Designing a minibinder for a helical site on a Cytophagales VapC toxin

The chemical problem at this site is a mixed surface: hydrophobic side chains lie among charged and polar ones, and a binder has to cover the former without leaving the latter stripped of water and unpaired. The target is a VapC family toxin from a type II toxin-antitoxin system of Cytophagales, and the binder is a helical miniprotein of 63 residues. Every structure and binding outcome here is predicted, and none has been measured.

Target sequence: MGTAYLLDTNAISKGLRGLFSEDGLAFFRSVVDTEANFSVITRIELLGFNPEDSKTEQTFQLFISEGYEYELTEEIVQATINLRKTVKIKLPDAIIAATALVHKMTLVSDNDTDFLRVPKLKYVNPARL

Starting binder: MEEEEIRRLFEDEEFTEESVIELYREYKRRGVSERLMSYFRRLSFRFFLRRGELDLLVDAINE

In silico complex, binder last:
Amino acid sequence: MGTAYLLDTNAISKGLRGLFSEDGLAFFRSVVDTEANFSVITRIELLGFNPEDSKTEQTFQLFISEGYEYELTEEIVQATINLRKTVKIKLPDAIIAATALVHKMTLVSDNDTDFLRVPKLKYVNPARL
Amino acid sequence: MEEEEIRRLFEDEEFTEESVIELYREYKRRGVSERLMSYFRRLSFRFFLRRGELDLLVDAINE
Repeated sequence: MGTAYLLDTNAISKGLRGLFSEDGLAFFRSVVDTEANFSVITRIELLGFNPEDSKTEQTFQLFISEGYEYELTEEIVQATINLRKTVKIKLPDAIIAATALVHKMTLVSDNDTDFLRVPKLKYVNPARL
Repeated sequence: MEEEEIRRLFEDEEFTEESVIELYREYKRRGVSERLMSYFRRLSFRFFLRRGELDLLVDAINE
């Protein structure tokens, strides 16, 4: 089975806005060409952000509408609770990490500071490619 | 145009951004089934996304 990826908010925002290096963008585009997976938390964060222009906002909306959204299930809630007992991590990031762990996905993010501290989390940062 | 025919068009290396937009406009004008439009939109989304041109699809939708 191939690797499945979960995209966090910044990875989607930077990827859609072309704010990675050539290698990072190629990776981002290969991931989303296969399947654009994200948490409901990412929908909230991405669409709750007020970008400077409406075209960027509409691009975000289109991406969210066509991607695959993972809901906050009881299993993810319990994993989030357990994670926050052992790692100092903000609630939105904890939910995203727990979603990746529960569904055995590799997290795509640029937040090394928080996510490298999460045990057993598979993680790729397009900015380091 | 049936789903298989659409899929073959998107697999054609000569299928262009202009071709996708023209077909989108045709489907909108004809009022094709929601099933066919949904399938076409999914292929169109991936087509423009992999090219880094999702903004062009947004423009066409807003016409």

In the starting model, binder helix 3 lays F45 and L49 over a patch formed by target V32, L62 and F63, while its R41 and R50 form salt bridges with target E66 and D33. Helix 4 packs against target Q58, T59 and L62, and its D55 and D59 pair with target K55. The two chains share several position numbers, so watch the labels. Replacements are always in the binder, and each trial is built on and compared with the current lead, the best design up to that point.

Trial 1. The L49I variant's predicted affinity for the target increases. In helix 3, L49 packs against target V32 and F63, whereas I49 keeps only V32, and binder F45 now reaches V32 too. Isoleucine is just as hydrophobic but branches closer to the backbone, which may let the two binder side chains share the patch more comfortably. L49I is carried forward.

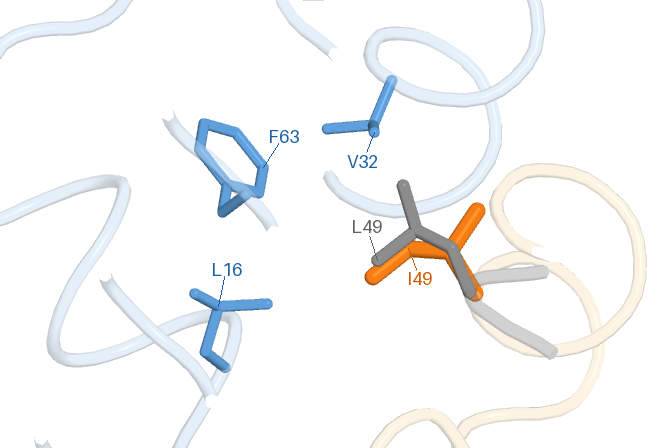
L49I beside target L16, V32 and F63, with the old side chain in gray, the new one in orange and target residues in blue. In every panel, a dashed line is a polar contact in that particular model; the description keeps to bonds found in a majority of the models.

Trial 2. With R41L+L57Q+V58Q in place, predicted binding is far weaker than for the current lead. Beforehand, R41 in helix 3 only grazes target E66, while in helix 4 L57 rests on target L62 and V58 on target Q58 and T59. The variant cannot be placed reliably, so its contacts are unknown. Turning two hydrophobic contacts polar is a plausible cause, but the three replacements cannot be separated here. None is kept.

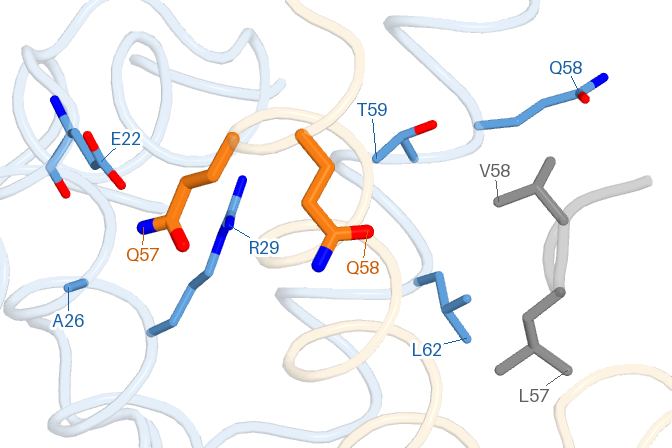
V58Q and L57Q, laid onto the earlier design's pose, with target residues including Q58, T59 and L62.

Trial 3. Next comes I61V, and modelled binding improves. I61 in helix 4 touches target L62, but the shorter valine has no lasting contact. Around it, binder V58 gains packing on target K55, and binder N62 trades its hydrogen bond to target Q58 for packing. Binder L54 leaves target T59, and binder D55 loses its salt bridge to target K55. Trimming the side chain may let the helix settle differently, though the contacts do not clearly explain the gain. I61V joins the current lead.

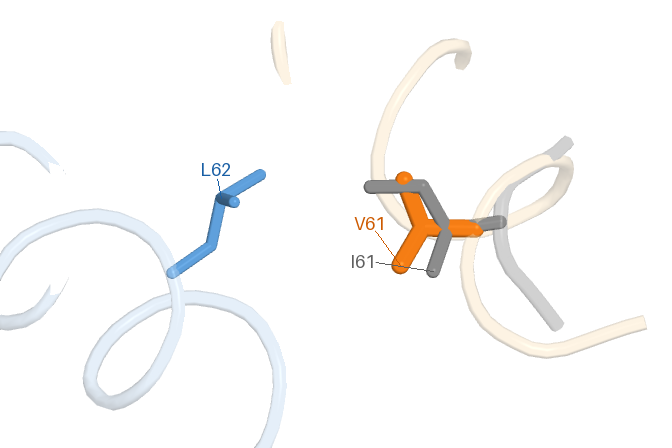
I61V shown with target L62.

Trial 4. The computed verdict on F45Y is that binding worsens. F45 in helix 3 packs against target V32, F63 and E66, and tyrosine keeps the last two but loses V32. Binder R42 and R46 gain salt bridges to target E66 and D33, and I49 regains target F63, while binder N62 comes off target Q58. The added hydroxyl probably suits this hydrophobic patch poorly, and the new ion pairs do not appear to compensate. F45 stays.

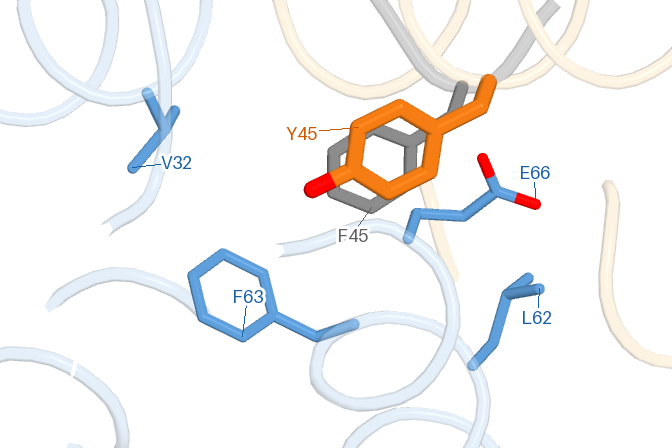
F45Y with target V32, L62, F63 and E66.

Trial 5. The V58Q variant's expected affinity drops sharply. V58 in helix 4 is by now surrounded by target K55, Q58, T59 and L62, and with glutamine there the model finds no dependable binding arrangement. A longer side chain with an amide to satisfy is probably hard to house in so close a space. This replacement alone could account for the result of trial 2, although that does not clear the other two. It is dropped.

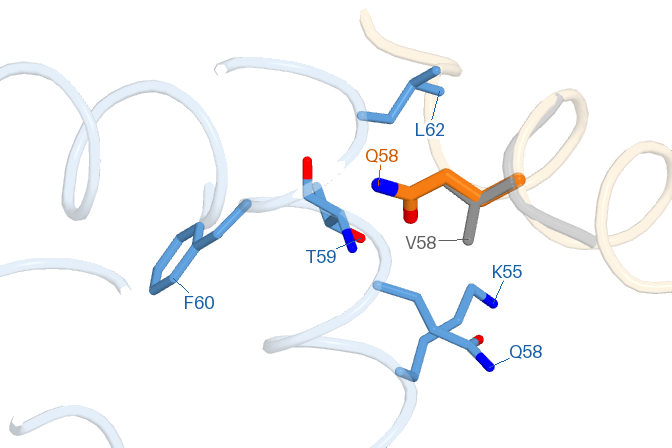
V58Q, laid onto the earlier design's pose, with target K55, Q58, T59, F60 and L62.

Trial 6. With V58P in place, modelled binding is much weaker than for the current lead. Valine's packing on target K55, Q58, T59 and L62 again gives way to an uncertain pose. Proline is compact and nonpolar, so the likely trouble is the backbone: it has no amide hydrogen to donate and tends to distort a helix beyond the first turn. The current lead is unchanged.

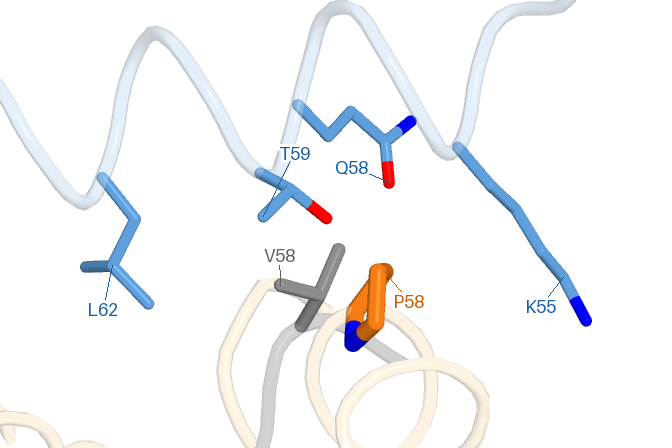
V58P with target K55, Q58, T59 and L62.

Trial 7. For V58A, the prediction is that binding improves. Alanine gives up valine's contact with target K55 but still packs against target Q58, T59 and L62. Binder L54 now reaches target T59 and F63, and binder R46 forms a salt bridge with target D33. A methyl group may let helix 4 sit more snugly, and alanine also favors helices more than valine does. Together with glutamine and proline, this suggests a position that needs both a small side chain and a regular backbone. V58A is carried forward.

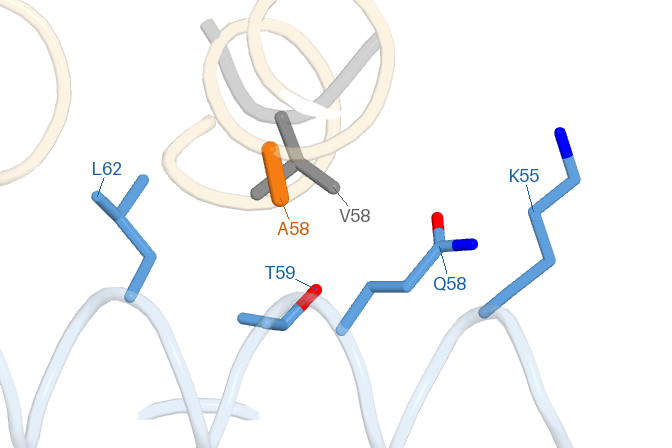
V58A with target K55, Q58, T59 and L62.

Trial 8. The computed verdict on R41K+D55P+L56E is much worse binding. In helix 3, the salt bridge from R41 to target E66 fades to a marginal touch with lysine, and R46 loses its bridge to target D33. In helix 4, D55 hardly meets target T59, whereas P55 packs on it and on target K55. L56 has no steady contact, but E56 pairs with target K55. The lost bridges may matter, or L56 may support the binder's own fold, but this trial cannot assign the blame. The set is discarded.

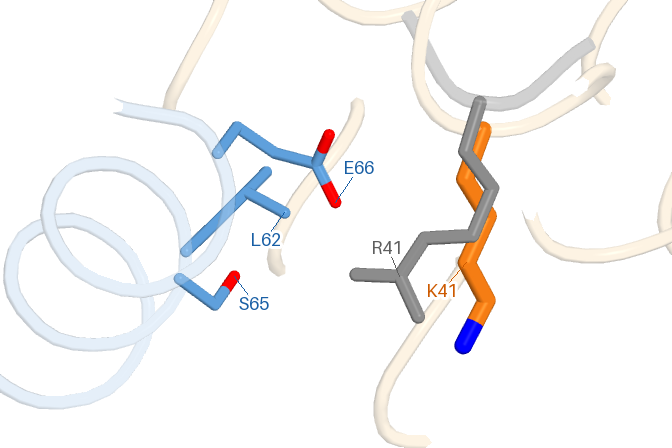
R41K with target L62, S65 and E66.

Trial 9. The N62R variant's predicted affinity decreases steeply. At the end of helix 4, asparagine and arginine both pack on target Q58, but binder D59 loses its salt bridge to target K55. A long, positive side chain might compete for D59 or crowd this edge of the interface, though the contacts say little about why the loss is so large. N62 is retained.

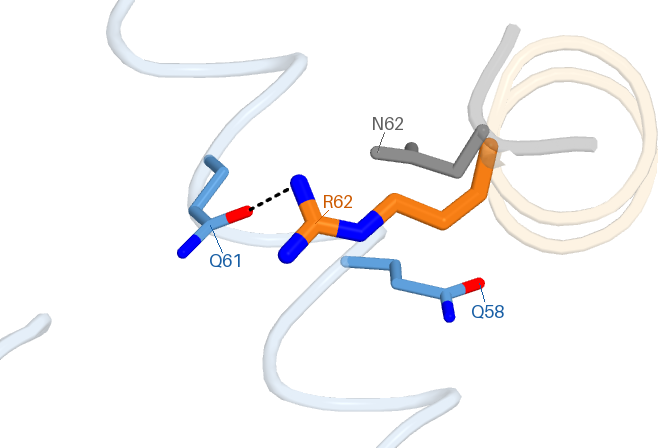
N62R with target Q58 and Q61.

Trial 10. With F45H in place, binding is expected to be far weaker than for the current lead. Phenylalanine covers target V32, F63 and E66, while the histidine variant yields no trustworthy pose. Histidine is aromatic too, but smaller and considerably more polar. Since tyrosine also falls short, the patch seems to prefer a purely hydrocarbon ring. F45 stays.

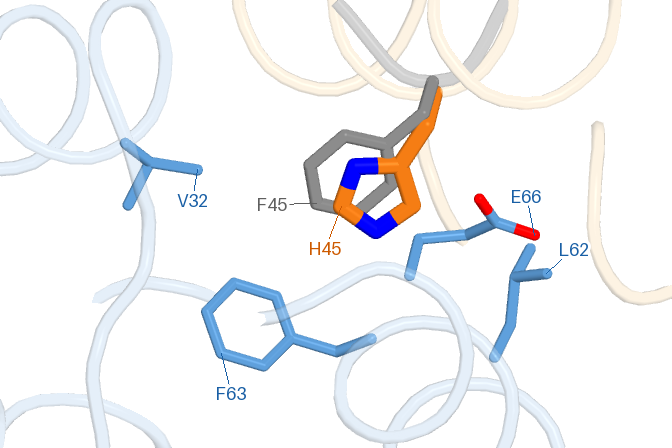
F45H with target V32, L62, F63 and E66.

Trial 11. Now comes D55P+L57F+D59A, and modelled binding improves. All three lie in helix 4. P55 packs on target T59, which the aspartate only brushes, and F57 takes over leucine's contact with target L62. A59 gives up the salt bridge to target K55 and only skims target Q58. Proline is usually well tolerated near the start of a helix, which may distinguish position 55 from 58, and phenylalanine offers a broader nonpolar face. No single replacement can claim the gain, and all three enter the current lead.

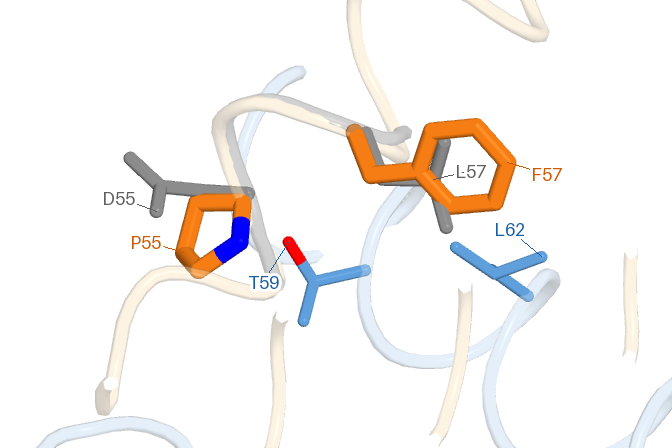
D55P and L57F with target T59 and L62.

Trial 12. The computed verdict on R41K alone is that binding holds steady. As in trial 8, the salt bridge from helix 3 to target E66 dwindles to a slight touch, so that bridge appears dispensable here. With D55P also present in an improved design, suspicion for trial 8 moves toward L56E or the particular combination, although the backgrounds differ. R41 is kept.

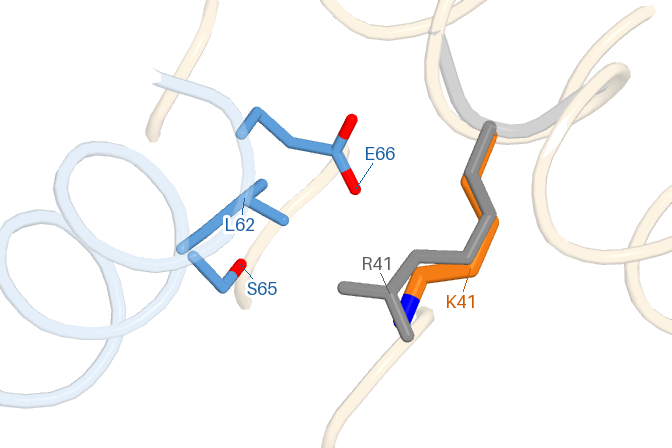
R41K with target L62, S65 and E66.

Trial 13. The A58R variant's predicted affinity falls a long way. Alanine tucks against target Q58, T59 and L62, and with arginine no convincing complex emerges. Arginine is comfortable in helices, so its bulk and charge are the likelier problem, in line with the glutamine result. A58 stays.

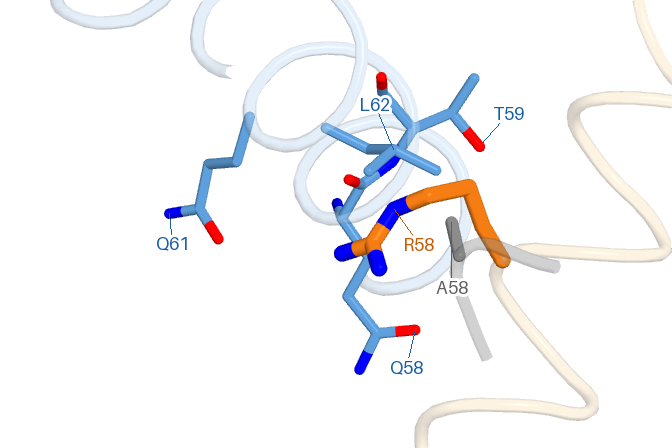
A58R, laid onto the earlier design's pose, with target Q58, T59, Q61 and L62.

Trial 14. With R35E in place, modelled binding is about the same as for the current lead. Neither residue at this helix 3 position makes a persistent target contact, which probably explains why even a charge reversal is tolerated. It is not adopted.

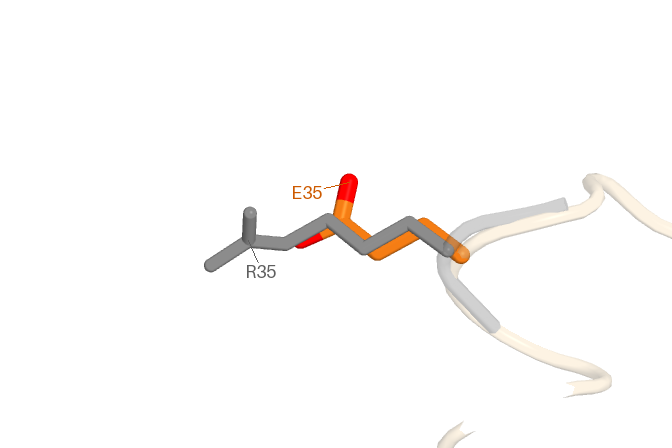
R35E, with no target residue close enough to be drawn.

Trial 15. For N62A, predicted binding holds. Alanine packs on target Q58 as asparagine does, although binder L54 slips off target F63. The amide therefore seems unnecessary at this end of helix 4, and a small replacement is accepted where arginine is not. With no gain, N62 remains.

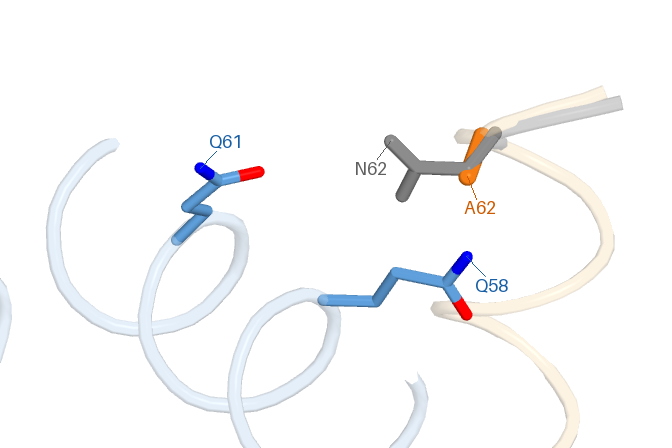
N62A with target Q58 and Q61.

Trial 16. The computed verdict on S19Q is essentially unchanged binding. Position 19 is in helix 2, and neither serine nor glutamine engages the target steadily, so little effect makes sense. The current lead keeps S19.

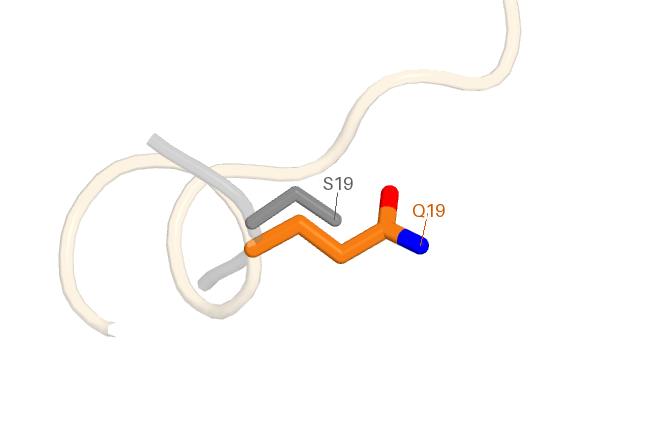
S19Q, with no target residue near enough to be drawn.

Trial 17. The F57W variant's expected affinity is greatly reduced. Both rings pack from helix 4 onto target L62, so the contacts do not explain the drop. The larger indole may crowd the interface or disturb the binder's own packing. F57 is retained.

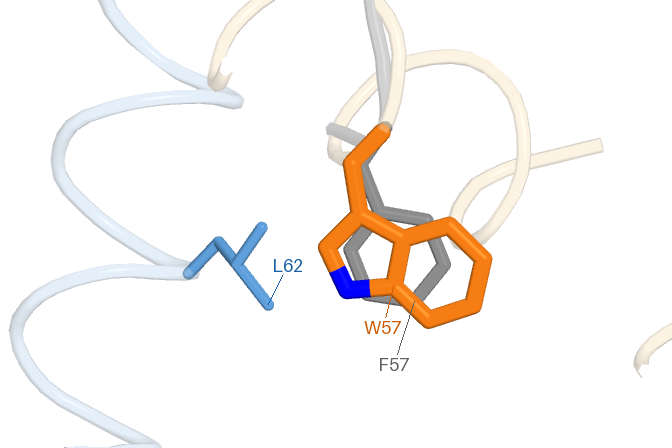
F57W shown with target L62.

The best design overall is the one from trial 11, carrying L49I+D55P+L57F+A58 in place of V58, together with D59A+I61V. It is predicted to bind far better than the starting design, with a confidently modelled interface.

Final binder: MEEEEIRRLFEDEEFTEESVIELYREYKRRGVSERLMSYFRRLSFRFFIRRGELPLFAAAVNE

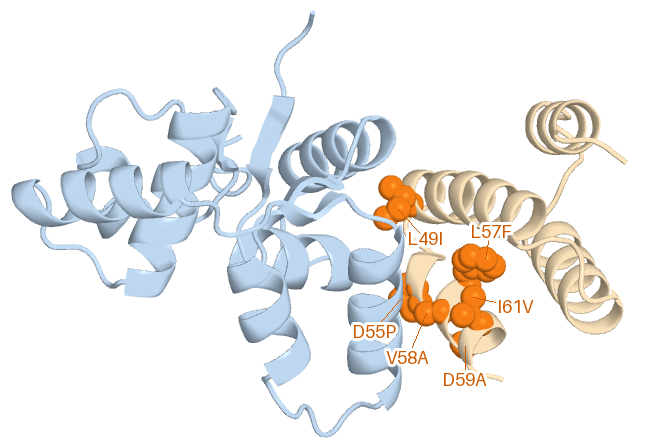
The final complex, with the target in pale blue, the binder in pale orange and side chains that differ from the start as orange spheres.

The predictions favor a closely fitted hydrophobic center. On helix 3, that means phenylalanine at 45 over target V32, F63 and E66, and isoleucine at 49 against target R29 and V32. On helix 4, it means alanine at 58 against target Q58, T59 and L62, with L54 and F57 also covering target L62, and the shorter valine at 61. P55, F57 and A59 are supported only as a set. Around this center, binder R46 and R50 pair with target D33, though neither is tested by replacement. The salt bridges to target E66 and K55 look less important, and binder positions 19 and 35 tolerate the changes tried. The models argue against polar rings at binder position 45, long side chains or proline at 58, tryptophan at 57 and arginine at 62.